The target was 5-hydroxyisourate hydrolase.

Target sequence: MSGLSTHVLDAVTGKPAAGIRVALFRATDGEIAAADTNTDGRVPELLPGPIDAGNYRLSFDTGSYFETLGTETFYPEVSISFVVDDPDAHYHVPLLLSPFAYSTYRGS

Starting binder sequence: SEVKNMLNFLEFLLDFAKNLRKQLPAHFFRLQRLIRLLKRLIREVKRDGAVTAEQKRQAFEVVDEIEEINQ

Structure prediction before any mutation:
Amino acid sequence: MSGLSTHVLDAVTGKPAAGIRVALFRATDGEIAAADTNTDGRVPELLPGPIDAGNYRLSFDTGSYFETLGTETFYPEVSISFVVDDPDAHYHVPLLLSPFAYSTYRGS
Amino acid sequence: SEVKNMLNFLEFLLDFAKNLRKQLPAHFFRLQRLIRLLKRLIREVKRDGAVTAEQKRQAFEVVDEIEEINQ
């Protein structure tokens, strides 16, 4: 199924990072979608497909997440900009999250 | 539960390593080793319904390897 999903894992605890606000922005439209990660650390469908071609930015409110845990972090938020060039593709943009590091990749 | 969380952790890392292997040919064999380790850990946790300290240590070593490779 086309659309946009994410999955956030807390790399310090190895647990899903639940309750993180994730917002999607399109350069021309501002914020177009938002949801919190569920108990599995997922947003299974942040935006249903097909997704119009264009430039997008995914924003994770990591600062609030770590503040709730009492953990100092370098990242008040994590932003990942990406391009959609095939509206019918599925875009999975997961986040491996530590207080002072993160990693991502484009999945499907 | 601890088992559910560990399986979620391992499956996340497995997907991550598989996708990096496709994208980073210079790290193919290193990532292949991590993929084999993660598959073994998943089998063991599912089989035993329990998580050992050694399995946790190995999972966090995979985190370190992924972060190093993906810098």

All structures and binding outcomes described here were predicted by computation, and none was measured.

## Round 1: F12→V

In the starting design, which served as the first template, F12 on binder helix 1 lay against target H7, L9, P94 and L96. With F12→V, predicted affinity decreased sharply. The variant could not be placed reliably on the target, probably because valine was too short to cover this largely nonpolar patch.

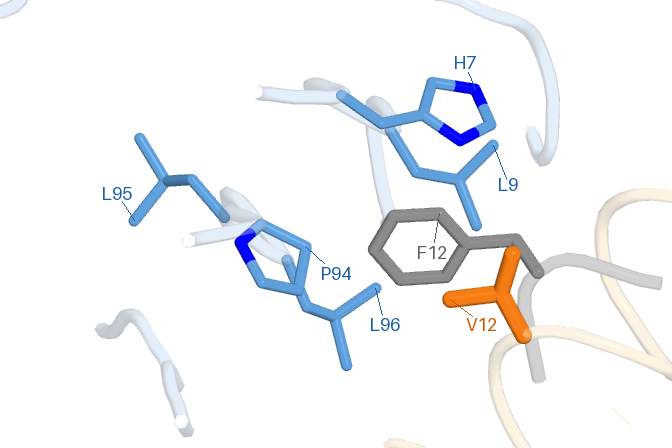
Binder F12→V beside target H7, L9, P94, L95 and L96, with the old side chain gray, the new one orange and target residues blue. Dashes in these pictures mark polar contacts in a single prediction; the text goes by what most predictions agree on, which may be fewer bonds.

## Round 2: N5→Q + F12→L

The helix 1 changes N5→Q + F12→L replaced an asparagine that grazed target G14, K15 and P16, along with the same phenylalanine. The pair came out far behind in the prediction. No dependable binding mode emerged; loss of the ring was a plausible cause, although this round did not separate the changes.

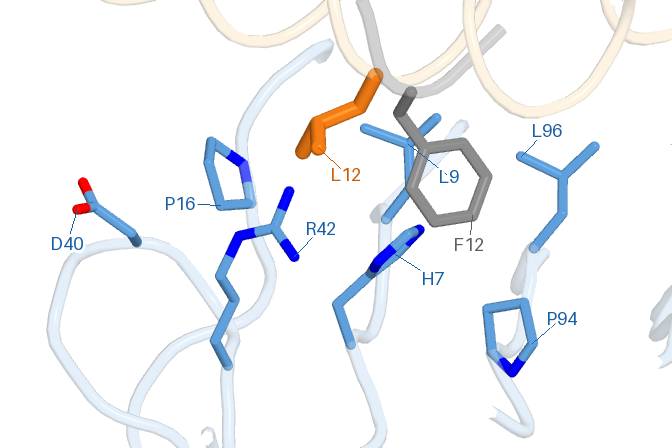
Binder F12→L among target residues including H7, L9, P94 and L96.

## Round 3: F16→L + N19→W

Further along helix 1, binder F16 rested on target L96, S103, T104 and Y105, and binder N19 also met Y105. The modelled interface deteriorated under F16→L + N19→W. Leucine kept target L96 and Y105 but lost S103 and T104, tryptophan stayed on Y105, and binder L13 reached target L96. Reduced coverage at position 16 may have mattered, but so may the bulk added at 19.

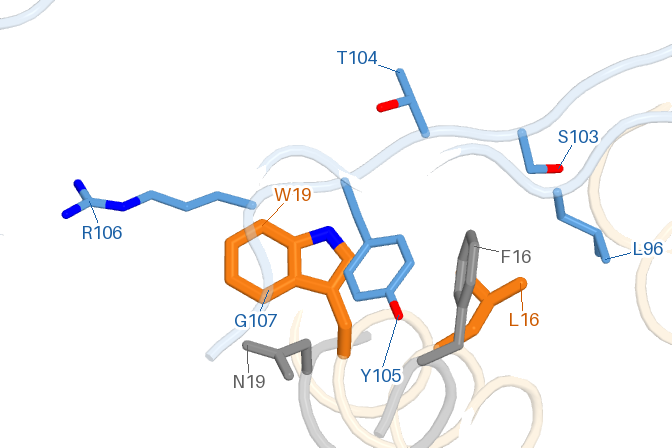
Binder F16→L + N19→W with target L96 and S103 through G107.

## Round 4: F12→M + F60→D

F12→M + F60→D removed both the binder ring over target L9 and L96 and a helix 3 ring that covered the target loop at V12, T13 and G14. The variant was far inferior by the score, and its position on the target was uncertain. Trading nonpolar packing for a charged aspartate could have been costly, whatever the methionine contributed.

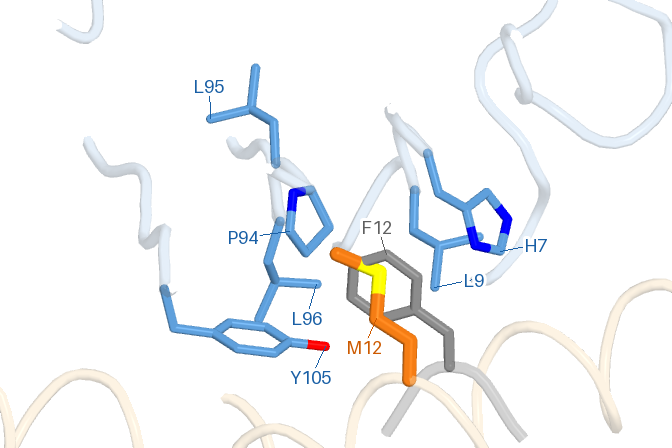
Binder F12→M with target H7, L9, P94, L95, L96 and Y105.

## Round 5: F12→M

F12→M was next made alone, at the binder's contact with target H7, L9, P94 and L96. Predicted affinity decreased, and again no reliable complex formed in the model. A flexible nonpolar chain apparently could not substitute for the flat ring. The setback was smaller than in round 4, suggesting that F60→D had added harm there.

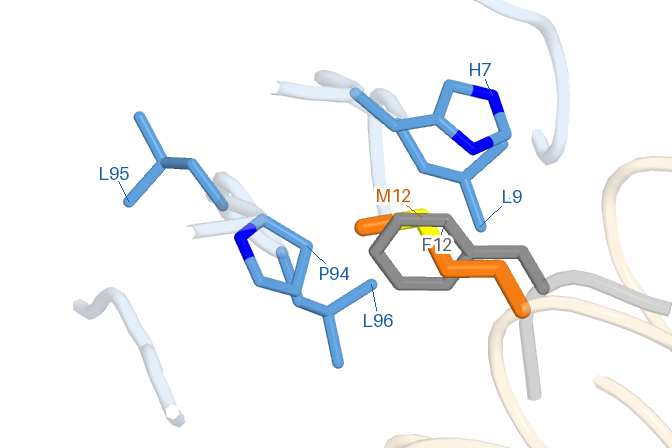
Binder F12→M with target H7, L9, P94, L95 and L96.

## Round 6: F16→M

F16→M replaced the binder ring that lay across target L96, S103, T104 and Y105. The modelled interface improved greatly, and this variant became the template. Methionine gave up S103 and T104 but remained against L96 and Y105, and a backbone hydrogen bond to Y105 appeared. Its slender, unbranched chain may have let the helix settle more favorably against this target loop.

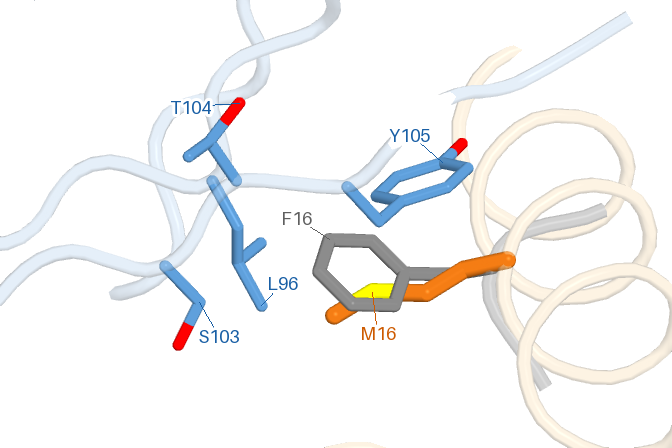
Binder F16→M beside target L96, S103, T104 and Y105.

## Round 7: F12→L

In the new template, binder F12 touched target L95 and Y105 as well as H7, L9, P94 and L96. F12→L left the design far behind in the prediction, without a trustworthy placement. Leucine was now tested by itself, and its failure implied that hydrophobicity was insufficient without the breadth of the ring.

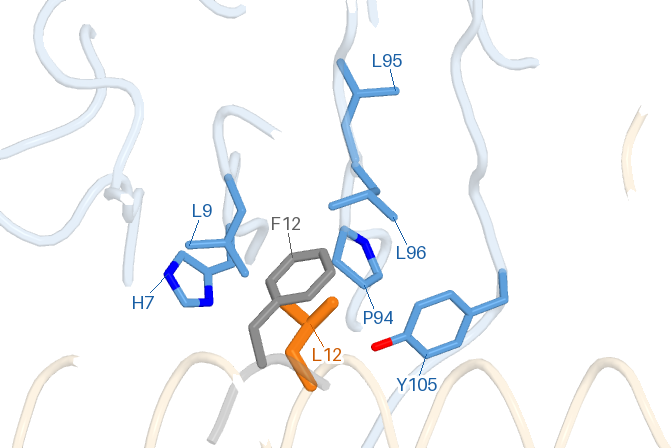
Binder F12→L with target H7, L9, P94, L95, L96 and Y105.

## Round 8: M16→L

M16→L altered the binder residue that bridged target L96 and Y105. A large decrease in predicted affinity followed. Leucine touched only Y105 and lacked the backbone hydrogen bond. Binder D15 and N19 also lost their packing against that tyrosine, although D15 gained a hydrogen bond to target S108. The shorter, branched side chain seemed unable to reproduce methionine's fit.

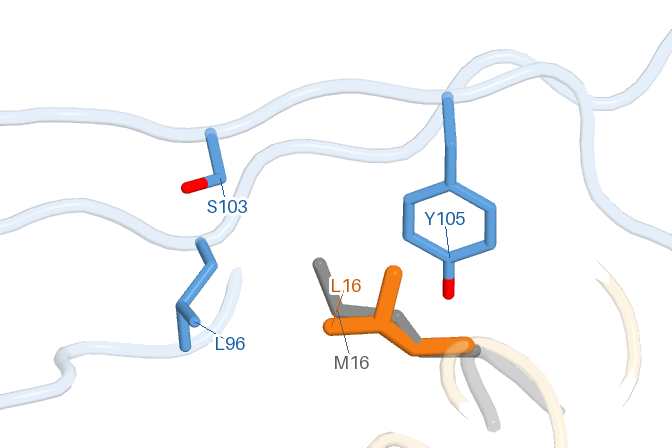
Binder M16→L beside target L96, S103 and Y105.

## Round 9: D15→S

Binder D15, on helix 1, leaned against target Y105 and hydrogen-bonded to it and to the backbone of S108. With D15→S, the modelled interface deteriorated severely. Serine only brushed Y105, and binder N8, F12 and N19 also lost contacts. Gains elsewhere, including a hydrogen bond from binder E67 to target S98, did not compensate. The carboxylate probably helped hold the target's C-terminal segment against the helix.

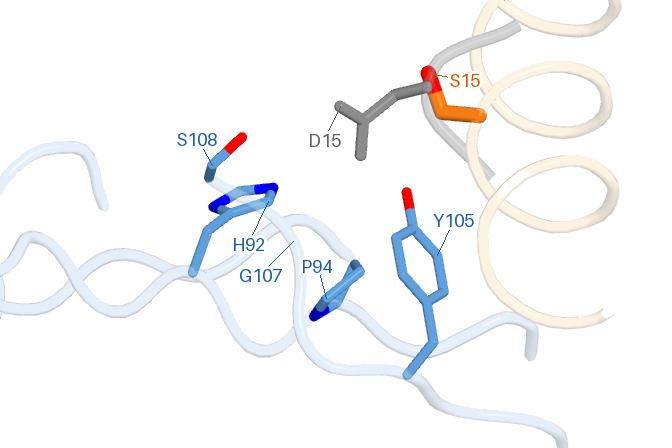
Binder D15→S with target H92, P94, Y105, G107 and S108.

## Round 10: N5→D + E11→D

N5→D + E11→D changed two helix 1 residues, the first resting on target P16 and the second lacking any persistent partner. The pair was superior by the score, and both changes entered the template. Binder D5 still met P16, and D11 remained unengaged. The contacts therefore did not explain the gain, and neither change could be credited alone.

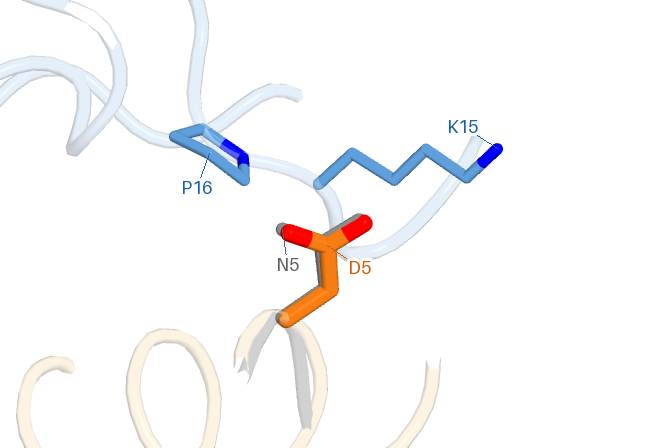
Binder N5→D beside target K15 and P16.

## Round 11: N19→Y + N70→S

Binder N19 lay along target Y105, R106 and G107 and hydrogen-bonded to S108, while N70 on binder helix 3 skimmed target S103 and T104. N19→Y + N70→S came out far behind in the prediction. Tyrosine retained only Y105 and serine made no lasting contact, though binder D15 gained a hydrogen bond to S108. A bulky ring may have fitted the target's tail poorly, but its effect was not isolated.

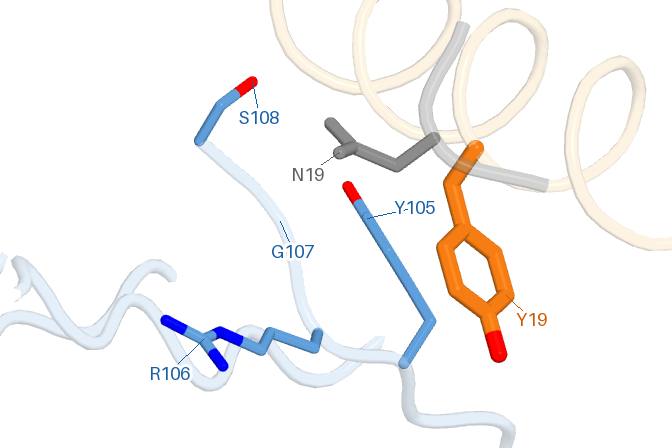
Binder N19→Y with target Y105, R106, G107 and S108.

## Round 12: D15→E

D15→E lengthened the binder side chain that bonded to target Y105 and S108 while preserving its charge. Predicted affinity decreased. Glutamate scarcely met Y105, and binder K4, D5 and N8 lost interactions with target D40, P16 and H7, respectively. New contacts formed at target L96, S98 and S103, suggesting that the extra length shifted the binder and that charge alone was not enough.

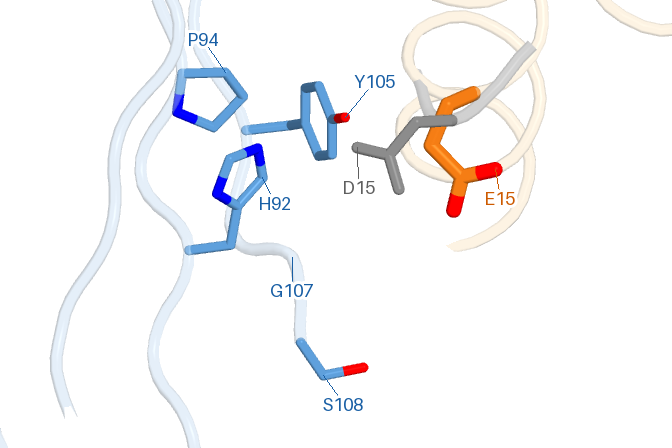
Binder D15→E with target H92, P94, Y105, G107 and S108.

## Round 13: F12→T + N70→Q

F12→T + N70→Q replaced the binder ring on the target patch around L9 and L96, together with the asparagine at the fringe of target S103 and T104. By the score, the result was greatly inferior, and no convincing docked arrangement was found. Small, polar threonine was the likelier cause, given the earlier results at position 12, though the glutamine could have contributed.

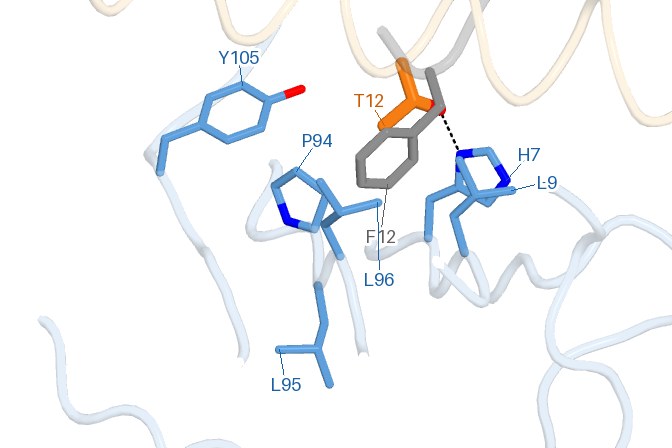
Binder F12→T with target H7, L9, P94, L95, L96 and Y105.

## Round 14: D15→M

D15→M put a nonpolar chain where the binder's aspartate had bonded to target Y105 and S108. The modelled interface deteriorated. Methionine made only glancing contact with Y105, and the gains and losses elsewhere matched those seen with glutamate. Since serine, glutamate and methionine all lost the hydrogen bonds, the site appeared to need aspartate's combination of length and polarity.

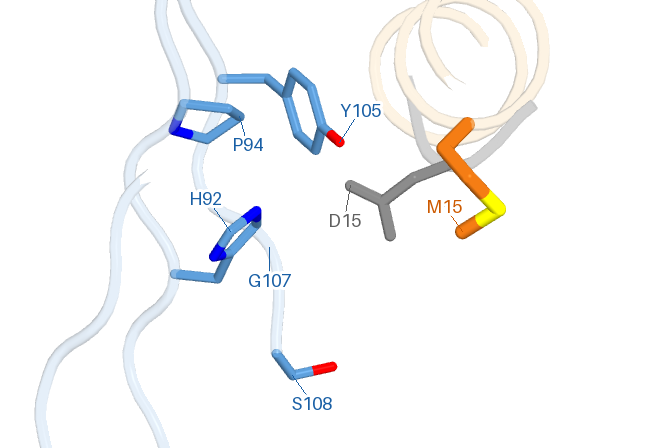
Binder D15→M with target H92, P94, Y105, G107 and S108.

## Round 15: N8→K

On helix 1, binder N8 touched target P16 and hydrogen-bonded to H7 and the backbone of D40. N8→K decreased predicted affinity steeply. Lysine formed a salt bridge with D40, but the asparagine's bonds disappeared, as did the bridge from binder K4 to D40. Binder D5 and F12 also lost target P16 and L95, respectively. The new lysine may have displaced K4 while sacrificing a well-fitted amide.

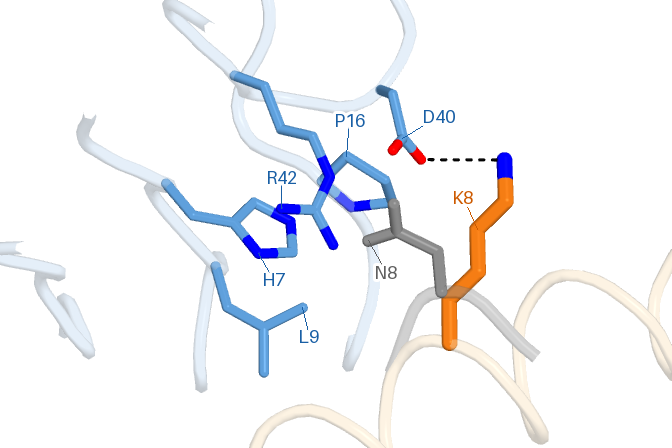
Binder N8→K with target H7, L9, P16, D40 and R42.

## Round 16: F9→I + F12→R

F9→I + F12→R replaced two helix 1 rings, the first against target L9 and G14 and the second on the adjoining patch around L96. The variant fell far behind in the prediction and had no well-defined placement. Burying arginine's charge on a mostly nonpolar surface was probably unfavorable, while the effect of isoleucine remained unknown.

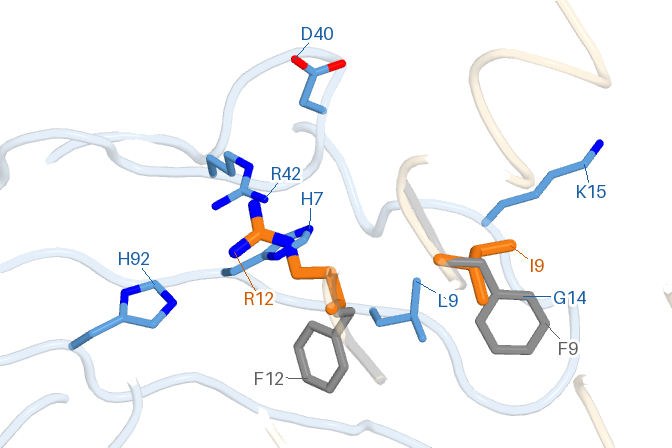
Binder F9→I + F12→R, laid onto the earlier design's pose, with target residues including H7, L9, G14 and D40.

## Round 17: F12→Y

F12→Y added a hydroxyl to the binder ring that contacted target H7, L9, P94, L95, L96 and Y105. The modelled interface deteriorated markedly. Tyrosine hydrogen-bonded to the backbones of H7 and L95, but its packing narrowed to H7, L9 and L96. Binder D5 and N8 lost contacts, while binder E67 gained target S98. Accommodating the hydroxyl seemed to push the helix out of its better position.

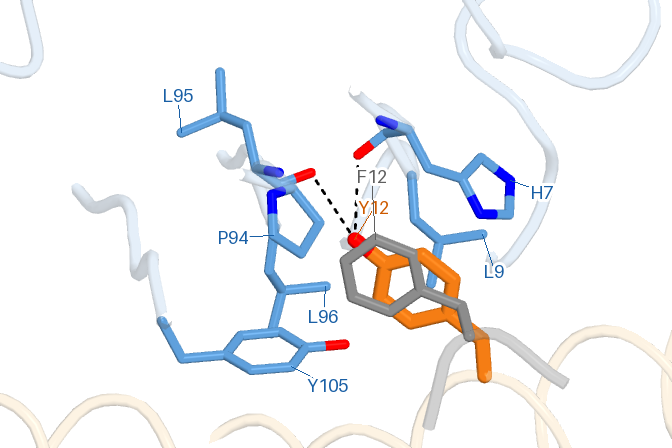
Binder F12→Y with target H7, L9, P94, L95, L96 and Y105.

## Round 18: F9→M

F9→M exchanged the binder ring against target L9 and G14 for a flexible nonpolar chain. Predicted affinity increased, and the change was kept. Methionine touched the same residues, and the only other difference was that binder N19 no longer lay against target R106. A closer fit was possible, but the contacts did not account for the improvement.

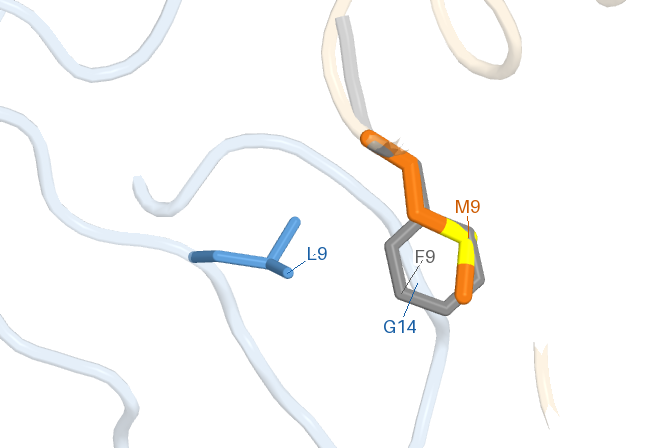
Binder F9→M beside target L9 and G14.

## The resulting design and the target's preferences

The best design carried N5→D + F9→M + E11→D + F16→M. It was far superior to the start by the score, and its interface was predicted with confidence.

Final binder sequence: SEVKDMLNMLDFLLDMAKNLRKQLPAHFFRLQRLIRLLKRLIREVKRDGAVTAEQKRQAFEVVDEIEEINQ

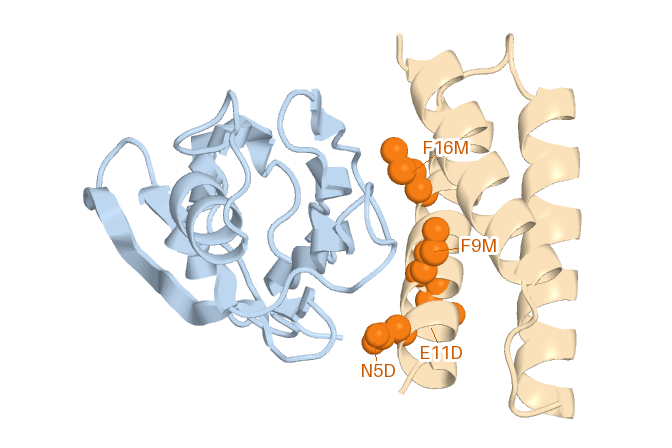
The whole final complex, with the target pale blue, the binder pale orange and side chains that differ from the start as orange spheres.

The predictions favored an interface carried by binder helix 1 and centered on phenylalanine at position 12, covering target H7, L9, P94, L95, L96 and Y105. On either side they preferred methionine to phenylalanine, at position 9 against target L9 and G14 and, most strongly, at position 16 against target L96 and Y105. Binder F60 added nonpolar contact from helix 3 to target T13 and G14.

Around this core, the predictions favored short polar side chains: aspartate at 15 for target Y105 and S108, asparagine at 8 for target H7 and the D40 backbone, and, less certainly, asparagine at 19 along the target's tail. The aspartates at 5 and 11 were supported only as a pair. The final model also joined binder K4 to target D40 by a salt bridge and binder Q23 to the backbone of target R106 by a hydrogen bond, but neither position was varied.

The changes to avoid, by these predictions, were every tested replacement of binder F12 or D15, even the conservative tyrosine and glutamate, along with leucine at 16, lysine at 8, probably aspartate at 60 and possibly large rings at 19. A new hydrogen bond or salt bridge did not improve the modelled interface when it came at the expense of this existing network.